User: The target is a bacterial KaiB domain-containing protein: MNEPSSTTGFEAALRDRAQQAYVLRLYVVGLTPASQRAIMRLREICEQHLAGRYQLEVIDIHLQPELAAEADIIATPTLLRLLPEPVVRIVGDLADNHRVLVGLDLRPDE

The starting antibody Fv, numbered sequentially along each chain, is: VH: QVQLKESGPGLVAPSQSLSITCTVSGFSLTYSIVNWVRQPPGKGLEWLGMIWFSGSTYYNSALKSRLSISKDNSKSQVFLKMNSLHTDDTARYYCARDVHGYASYWGQGTTLTVSS VL: DIQMTQSPASLSASVGETVTITCRASGNIDILAAWYQQKQGKSPQLLVYYDFLLLDGVPSRFSGSGSGTQYSLKINSLQPEDFGSYYCQHSDDNSSTFGGGTKLEIK

Here is the predicted structure of the unmutated complex.
């Protein structure tokens, strides 16, 4: 039974799509200079494009070794977009701002 | 469900030794880092040391000569020993499990009073 | 060893106000700062790690920032449940140090 019940329901759905939350996870191995740059790059991207509507978790496999096998991590850094679906996996050079924006389905300067 | 519980003597005389046991459940010491932290009454938090899943230990440099941390993976227990107690060692003692490299799961703590 | 100098030691504020608590590290700690909340009679709770990352369930009115030797925790639009003590922490693979703490009181 999925019928539109009112105009307010339609307007709420539009607001939900525009304000959809992002859930992101970054895997690193140790806090190397490359790992630090990746974390800071993601902070910049998230604050610029997703302010107030993201959650970012960073997992250091050096500190939590059991998580590498569970997440099927074969290279680091690896960024996962867990929400919105579908899940996206971005592997490799996360300092490339454009590659990260494309992988997160974000437009430059938006 | 992750839980940590500290158990210690409560009251100890100066110059004696402290032994506190942290009993854990809901996670394994073979992949976890556990910290020891204390808090004197009305004062702030003081890190004492930690034990890695490998068994490697690290200590607050100011207290290192008096501290020893060990564990028994099979009993799910972490041990804190402190020698040569002073009245200044009166505090609530916590064990805490690291997540993300920081103490995320804490026990309720156990109070130690050092008094003659 | 890194020392963390936290200020202020105590702070009074009203519900709805915005407050900022600061820590100065004795050396460059980059992304190794964390922040904890401790309510009276309770164990500490981690709020922020790696300078700015909020733990799951932490309200978005909390934010961490800083770099180098200067770090801050900002609490926007204070709520009654935010009153208590706050601690910054530096931690790496070998060592850890807490700041002296800030007692945040209502009024």
């Amino acid at each position: 039974m999925n019928e539109p019940s009112s105009t307010t329901g339609f307007e709420a759905a539009l607001r939900d799509r525009a304000q959809q939350a992002y859930v992101l996870r970054l895997y690193v191995v140790g806090l190397t200079p490359a790992s630090q740059r990746a974390i800071m790059r993601l902070r910049e991207i998230c604050e610029q494009h997703l302010a107030g509507r993201y959650q970012l978790e960073v997992i250091d496999i050096h500190l939590q070794p059991e998580l590498a096998a569970e997440a099927d991590i074969i290279a680091t850094p690896t960024l996962l977009r867990l929400l919105p679906e579908p899940v996206v996996r971005i592997v490799g050079d996360l300092a490339d701002n454009h590659r990260v924006l494309v992988g997160l389905d974000l437009r430059p300067d938006e | 469900q992750v839980q940590l519980k500290e158990s210690g003597p409560g009251l100890v005389a100066p110059s004696q030794s402290l032994s506190i046991t942290c009993t854990v459940s809901g996670f394994s010491l073979t992949y976890s880092i556990v910290n020891w932290v204390r808090q004197p009454p009305g004062k702030g938090l003081e890190w004492l040391g930690m034990i890695w899943f490998s068994g490697s230990t690290y200590y607050n440099s100011a207290l290192k000569s008096r501290l020893s941390i060990s564990k028994d993976n099979s009993k799910s227990q972490v041990f804190l020993k402190m020698n040569s107690l002073h009245t200044d060692d009166t505090a609530r003692y916590y064990c805490a499990r690291d997540v993300h490299g920081y103490a995320s799961y804490w026990g309720q703590g156990t109070t130690l009073t050092v008094s003659s | 060893d890194i020392q963390m100098t936290q200020s202020p030691a105590s702070l009074s504020a009203s519900v709805g106000e915005t407050v900022t608590i600061t820590c100065r590290a004795s050396g460059n700690i980059d992304i190794l700062a964390a922040w904890y909340q401790q309510k009276q009679g309770k164990s500490p709770q981690l709020l922020v790690y790696y300078d700015f990352l909020l733990l799951d369930g932490v309200p978005s009115r909390f934010s961490g920032s800083g770099s180098g030797t200067q770090y801050s925790l900002k609490i926007n639009s204070l709520q009654p449940e935010d009153f208590g003590s706050y601690y910054c922490q530096h931690s790496d693979d070998n060592s850890s140090t807490f700041g002296g703490g800030t007692k945040l009181e209502i009024k």

Expert: All the structures and binding effects discussed here are computed, and none is measured in a laboratory.

User: The first trial combines heavy Y31G with light Y50F. Heavy Y31 touches target E66, while light Y50 lies against target L31, I39 and V58. What happens?

Expert: Predicted affinity falls sharply, with no reliable bound pose, so the starting antibody remains the working design. One edit removes a whole side chain and the other only a hydroxyl, but either could be responsible.

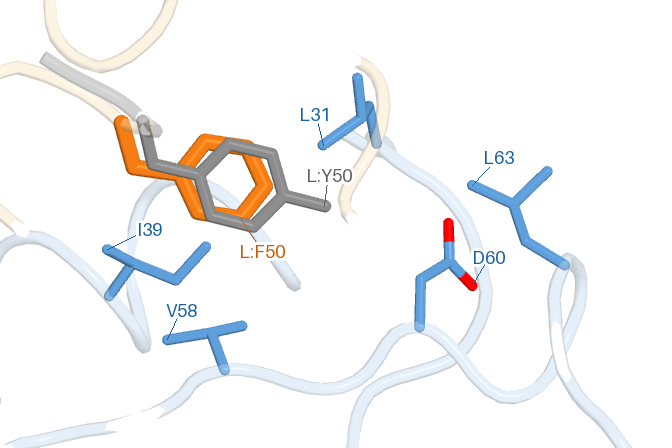
Light Y50F beside target L31, I39 and V58, with the old side chain gray, the new one orange and target residues blue. Throughout, dashed lines are the polar contacts of just the one model drawn; the text follows the consensus of the predictions, so the two can differ.

User: What about light Y50D with light F52A? In CDR-L2, F52 contacts target I39 and R43.

Expert: The pair scores far below the working design, and its placement is uncertain. Losing two aromatic rings while bringing a negative charge to a hydrophobic patch is a plausible cause.

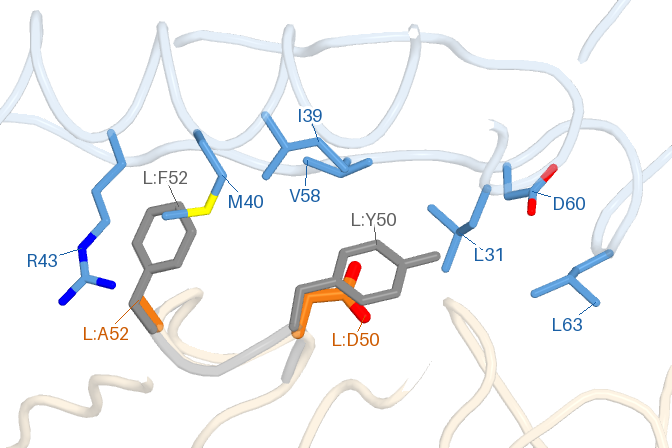
Light Y50D and F52A overlaid on the earlier pose, near target L31, I39, R43 and V58.

User: And light Y50L alone, at that same patch of target L31, I39 and V58?

Expert: Predicted affinity decreases steeply, leaving no trustworthy pose. Here the loss belongs to one position. Leucine is hydrophobic too, so the site probably needs something more from tyrosine, such as its reach, flat ring or hydroxyl.

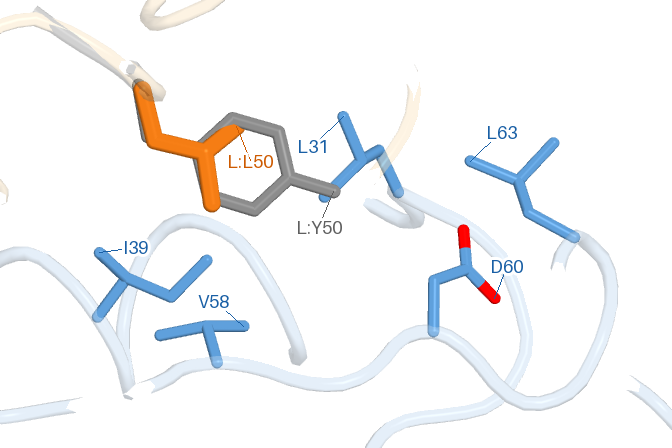
Light Y50L overlaid on the earlier pose, beside target L31, I39 and V58.

User: Heavy F53, in CDR-H2, rests against target L63 and P65. How does heavy F53L fare?

Expert: It scores far below the working design and cannot be placed with confidence. A broad ring may cover these nonpolar side chains in a way that the smaller, branched leucine cannot.

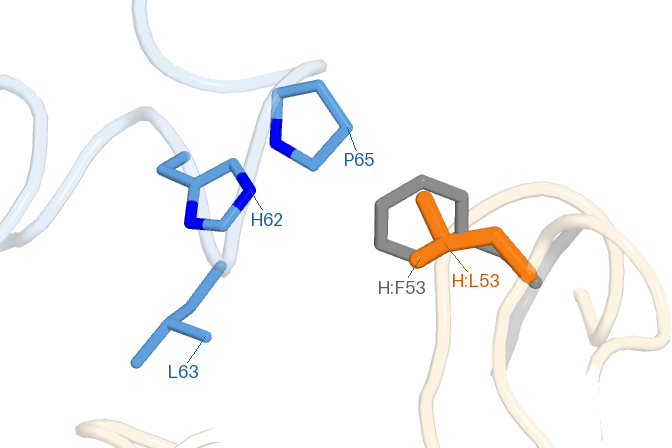
Heavy F53L overlaid on the earlier pose, near target H62, L63 and P65.

User: Next is heavy H100R with light Y50S. Heavy H100, in CDR-H3, touches target E57 and hydrogen-bonds to the target V58 backbone, while its own backbone bonds to target Q64.

Expert: Predicted affinity falls a long way, and no dependable pose emerges. Arginine may be too long to reproduce histidine's hydrogen bond, although losing the light Y50 ring could explain the result by itself.

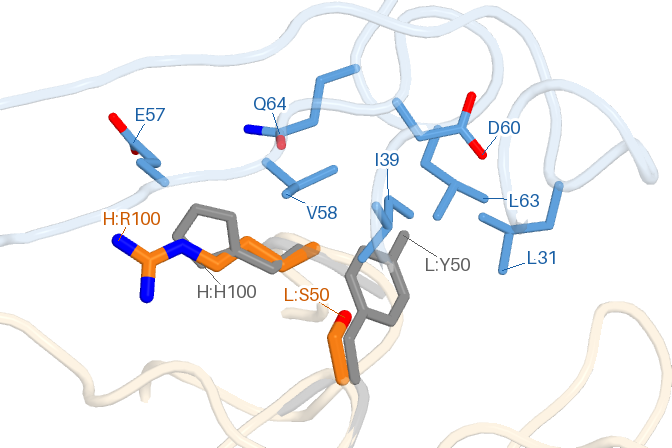
Heavy H100R and light Y50S overlaid on the earlier pose, with target I39, E57, V58 and Q64.

User: What of light F52I with light L54H? The phenylalanine meets target I39 and R43, and the leucine has no steady target contact.

Expert: There is a large decrease in predicted affinity, with the pose unresolved. Isoleucine lacks the flat face that can lie along an arginine, and histidine might disturb the loop, but the effects cannot be separated.

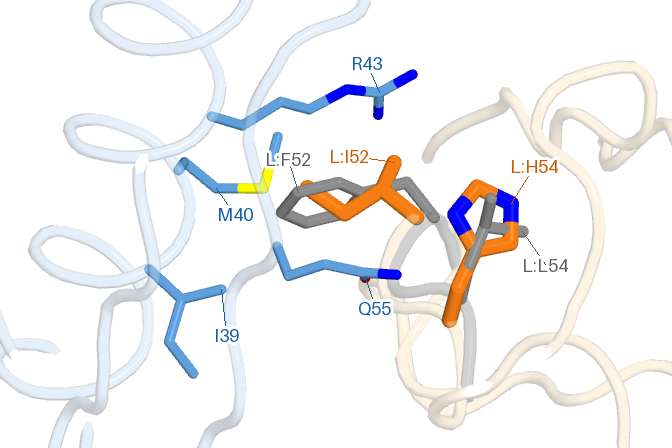
Light F52I and L54H overlaid on the earlier pose, near target I39, R43 and Q55.

User: Heavy I33, in CDR-H1, only grazes target L63. What does heavy I33L do?

Expert: Predicted affinity is about unchanged, and the edit is not kept. The leucine settles against target L63, and heavy V99 gains contact with target Q64. Heavy F53 trades target P65 for H62, which heavy W52 releases. These gains and losses may simply cancel.

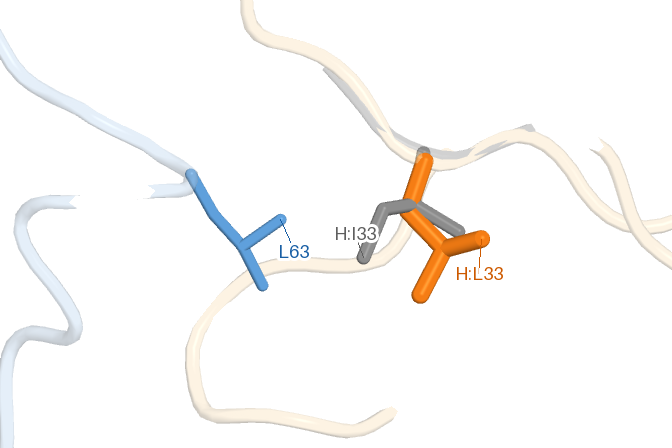
Heavy I33L beside target L63, with the old binder overlaid on the new pose.

User: Light I31, in CDR-L1, contacts target L31, Q36, I39 and M40. Suppose light I31V is paired with light F52N?

Expert: That variant scores far below the working design, without a credible pose. Valine shortens one hydrophobic side chain and asparagine makes the other polar, so both could weaken the packing around target I39.

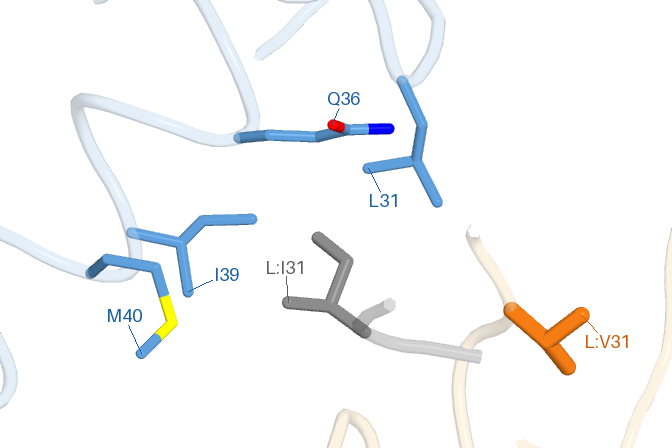
Light I31V overlaid on the earlier pose, near target L31, Q36, I39 and M40.

User: How about heavy Y31F with light Y50M, changing the tyrosines that touch target E66 and the hydrophobic patch, respectively?

Expert: Predicted affinity falls heavily, and the new contacts are uncertain. Flexible methionine may replace the light-chain ring as poorly as leucine does, though the missing heavy-chain hydroxyl could also matter.

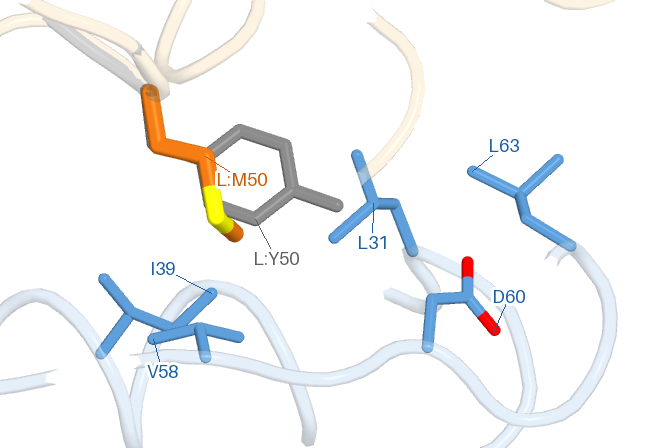
Light Y50M overlaid on the earlier pose, beside target L31, I39 and V58.

User: Now heavy G101H comes with light A33V. The glycine just brushes target L63, and the alanine makes no consistent target contact.

Expert: Predicted affinity rises, and both edits enter the working design. Heavy H101 fits against target L31, D60 and L63 and hydrogen-bonds to D60, while light V33 still has no steady contact. Heavy V99 gains target Q64, although heavy Y31 loses target E66 and heavy W52 loses target H62 and L63.

Histidine seems to fill space that glycine leaves empty, offering a ring to the leucines and a polar nitrogen to the aspartate. Its contribution is not isolated from the valine's, however.

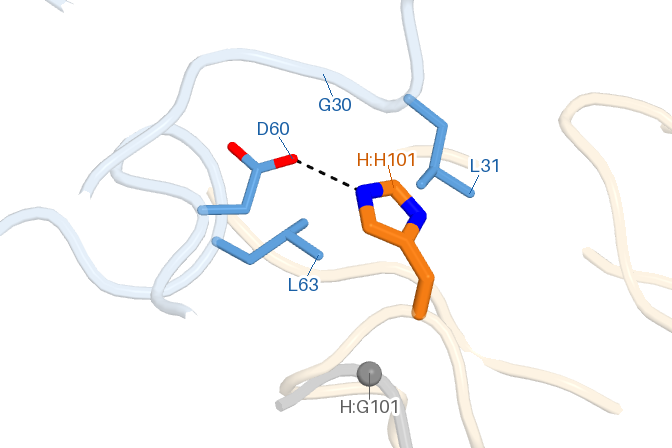
Heavy G101H among target G30, L31, D60 and L63.

User: Light D92, in CDR-L3, has no stable contact with the target. What follows from light D92L?

Expert: Predicted affinity decreases, so the aspartate stays. Leucine only skims target L31. Contact with target Q36 passes from light I31 to light L32, and heavy V99 loses target Q64. The added hydrophobic group apparently buries too little to offset the rearrangement.

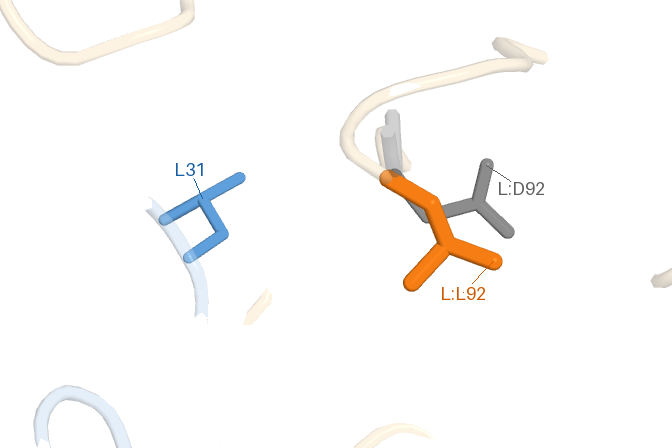
Light D92L near target L31.

User: Light I31 now sits against target Q36, I39 and M40. What about light I31M alone?

Expert: It scores far below the working design, with no convincing pose. This stretch of target helix may favor a firmer shape than the flexible methionine chain provides.

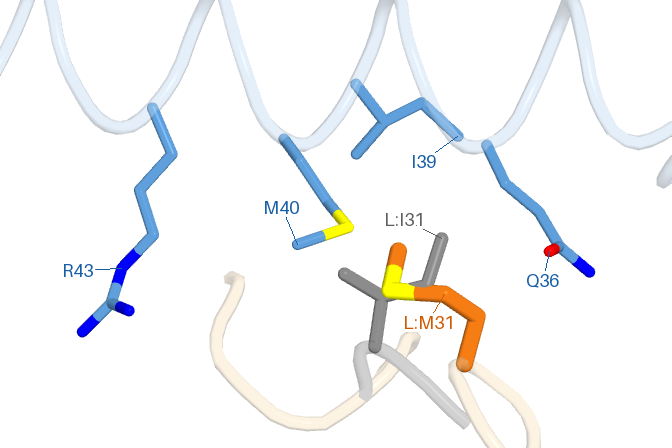
Light I31M beside target Q36, I39, M40 and R43.

User: Heavy Y102, in CDR-H3, makes no persistent target contact. Does heavy Y102F change anything?

Expert: Predicted affinity increases, and the edit is carried forward. Phenylalanine lacks tyrosine's hydroxyl and makes no steady target contact either, so the contacts do not explain the gain.

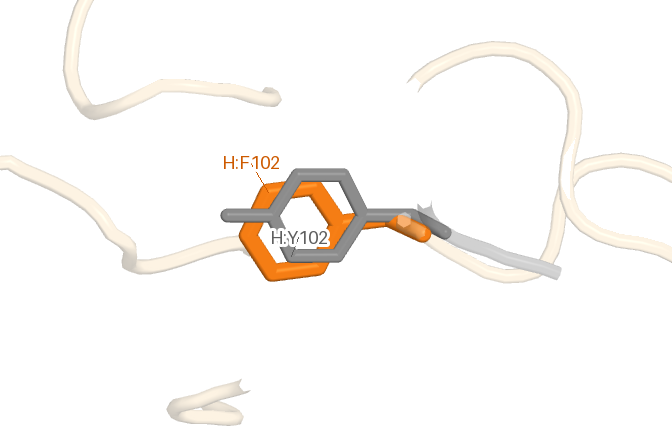
Heavy Y102F, with no target residue close enough to be drawn.

User: The next trial joins light D30G and light I31F. The aspartate lightly touches target Q36 and M40, and the isoleucine currently contacts target I39 and M40.

Expert: This scores above the working design and replaces it. Light F31 spans target Q36, I39 and M40, while light G30 has no steady contact. Heavy R97 gains a hydrogen bond to the target L63 backbone. Meanwhile, heavy F53 loses target H62, and the light G66 backbone loses its hydrogen bond to target R43.

A rigid ring may cover the helix more fully, and glycine may help the loop accommodate it, but neither edit can take the credit alone.

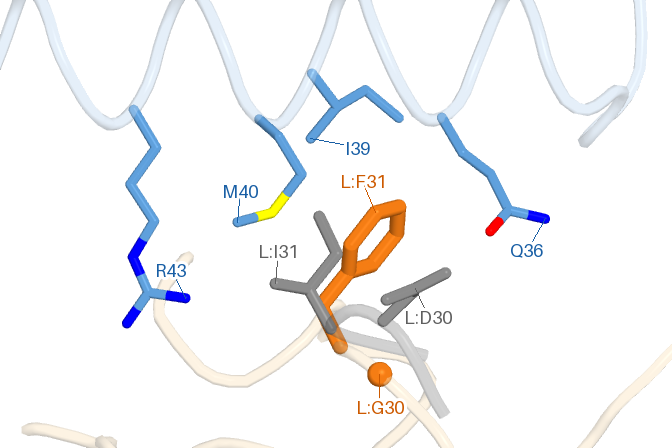
Light D30G and I31F near target Q36, I39, M40 and R43.

User: What if light F31L replaces that ring, together with light Y49Q? Light Y49 is a framework residue that hydrogen-bonds to the target V58 backbone.

Expert: Predicted affinity falls sharply, the pose is unreliable, and neither edit is kept. Leucine may cover less of the helix, and glutamine may not reach the backbone as tyrosine does.

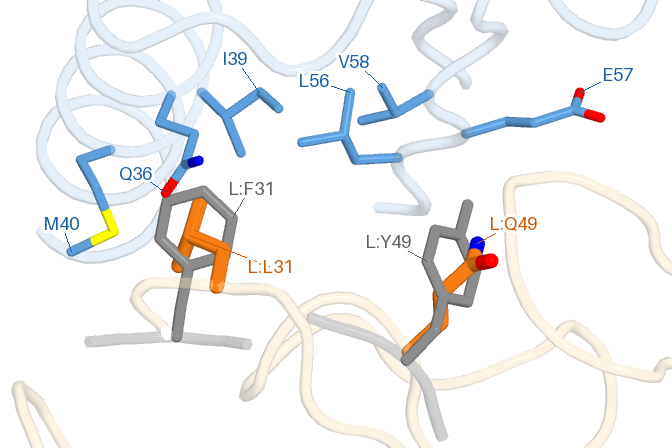
Light F31L and Y49Q with target Q36, I39, M40 and V58.

User: And light F31L with light Y50Q, where the tyrosine still contacts target L31, I39 and V58?

Expert: The pair scores far below the working design and has no well-defined pose, so it is dropped. Both edits remove rings from around target I39, which probably undermines the hydrophobic packing there.

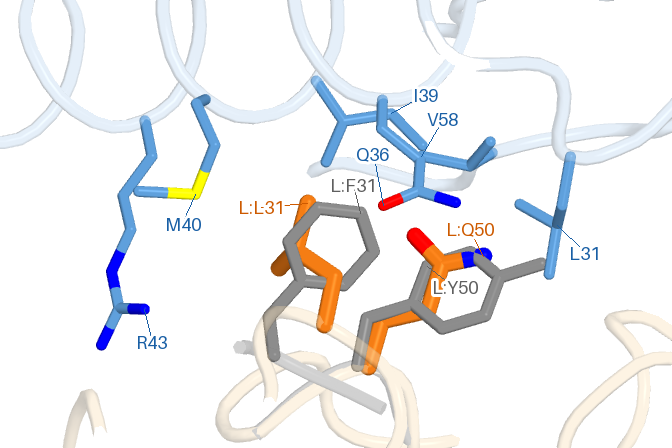
Light F31L and Y50Q overlaid on the earlier pose, near target L31, I39, M40 and V58.

User: Which design is best overall?

Expert: It is the working design carrying heavy G101H and Y102F with light D30G, I31F and A33V. It scores far above the start, and its predicted interface is confident.

Its sequence is: VH: QVQLKESGPGLVAPSQSLSITCTVSGFSLTYSIVNWVRQPPGKGLEWLGMIWFSGSTYYNSALKSRLSISKDNSKSQVFLKMNSLHTDDTARYYCARDVHHFASYWGQGTTLTVSS VL: DIQMTQSPASLSASVGETVTITCRASGNIGFLVAWYQQKQGKSPQLLVYYDFLLLDGVPSRFSGSGSGTQYSLKINSLQPEDFGSYYCQHSDDNSSTFGGGTKLEIK

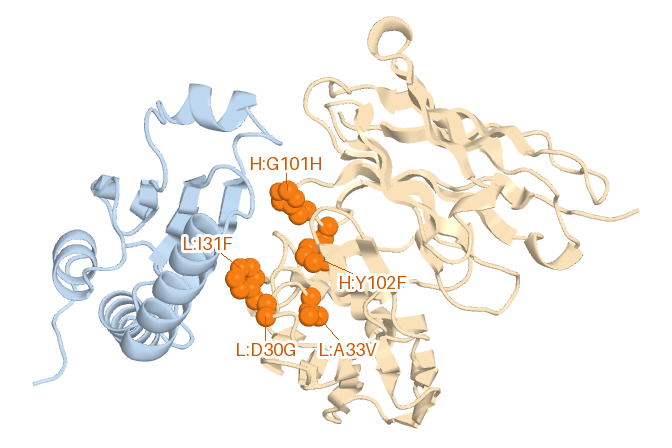
The final complex, with the target pale blue, the binder pale orange and side chains that differ from the start as orange spheres.

User: What does this target want from a binder?

Expert: The predictions favor aromatic cover for its exposed hydrophobic residues: light F31 on target I39 and M40, light Y50 on target L31, I39 and V58, and heavy F53 on target L63. Light F52 lies against target R43 and L56, with light L53 adding aliphatic contact to target L56 and V58.

They also favor well-placed polar partners. Light Y49 and heavy H100 hydrogen-bond to the target V58 backbone, heavy R97 to the target L63 backbone, and heavy H101 to target D60, while light D51 forms a salt bridge with target R43. Phenylalanine is preferred to tyrosine at heavy 102, for reasons that remain unclear.

The clearest things to avoid, judging by single edits, are leucine at light 50, light 92 or heavy 53, and methionine at light 31. Replacing light Y49, light F52 or heavy H100 also looks unfavorable, though that evidence comes only from paired edits. In these predictions, hydrophobicity alone is not enough, and side-chain shape appears to matter too.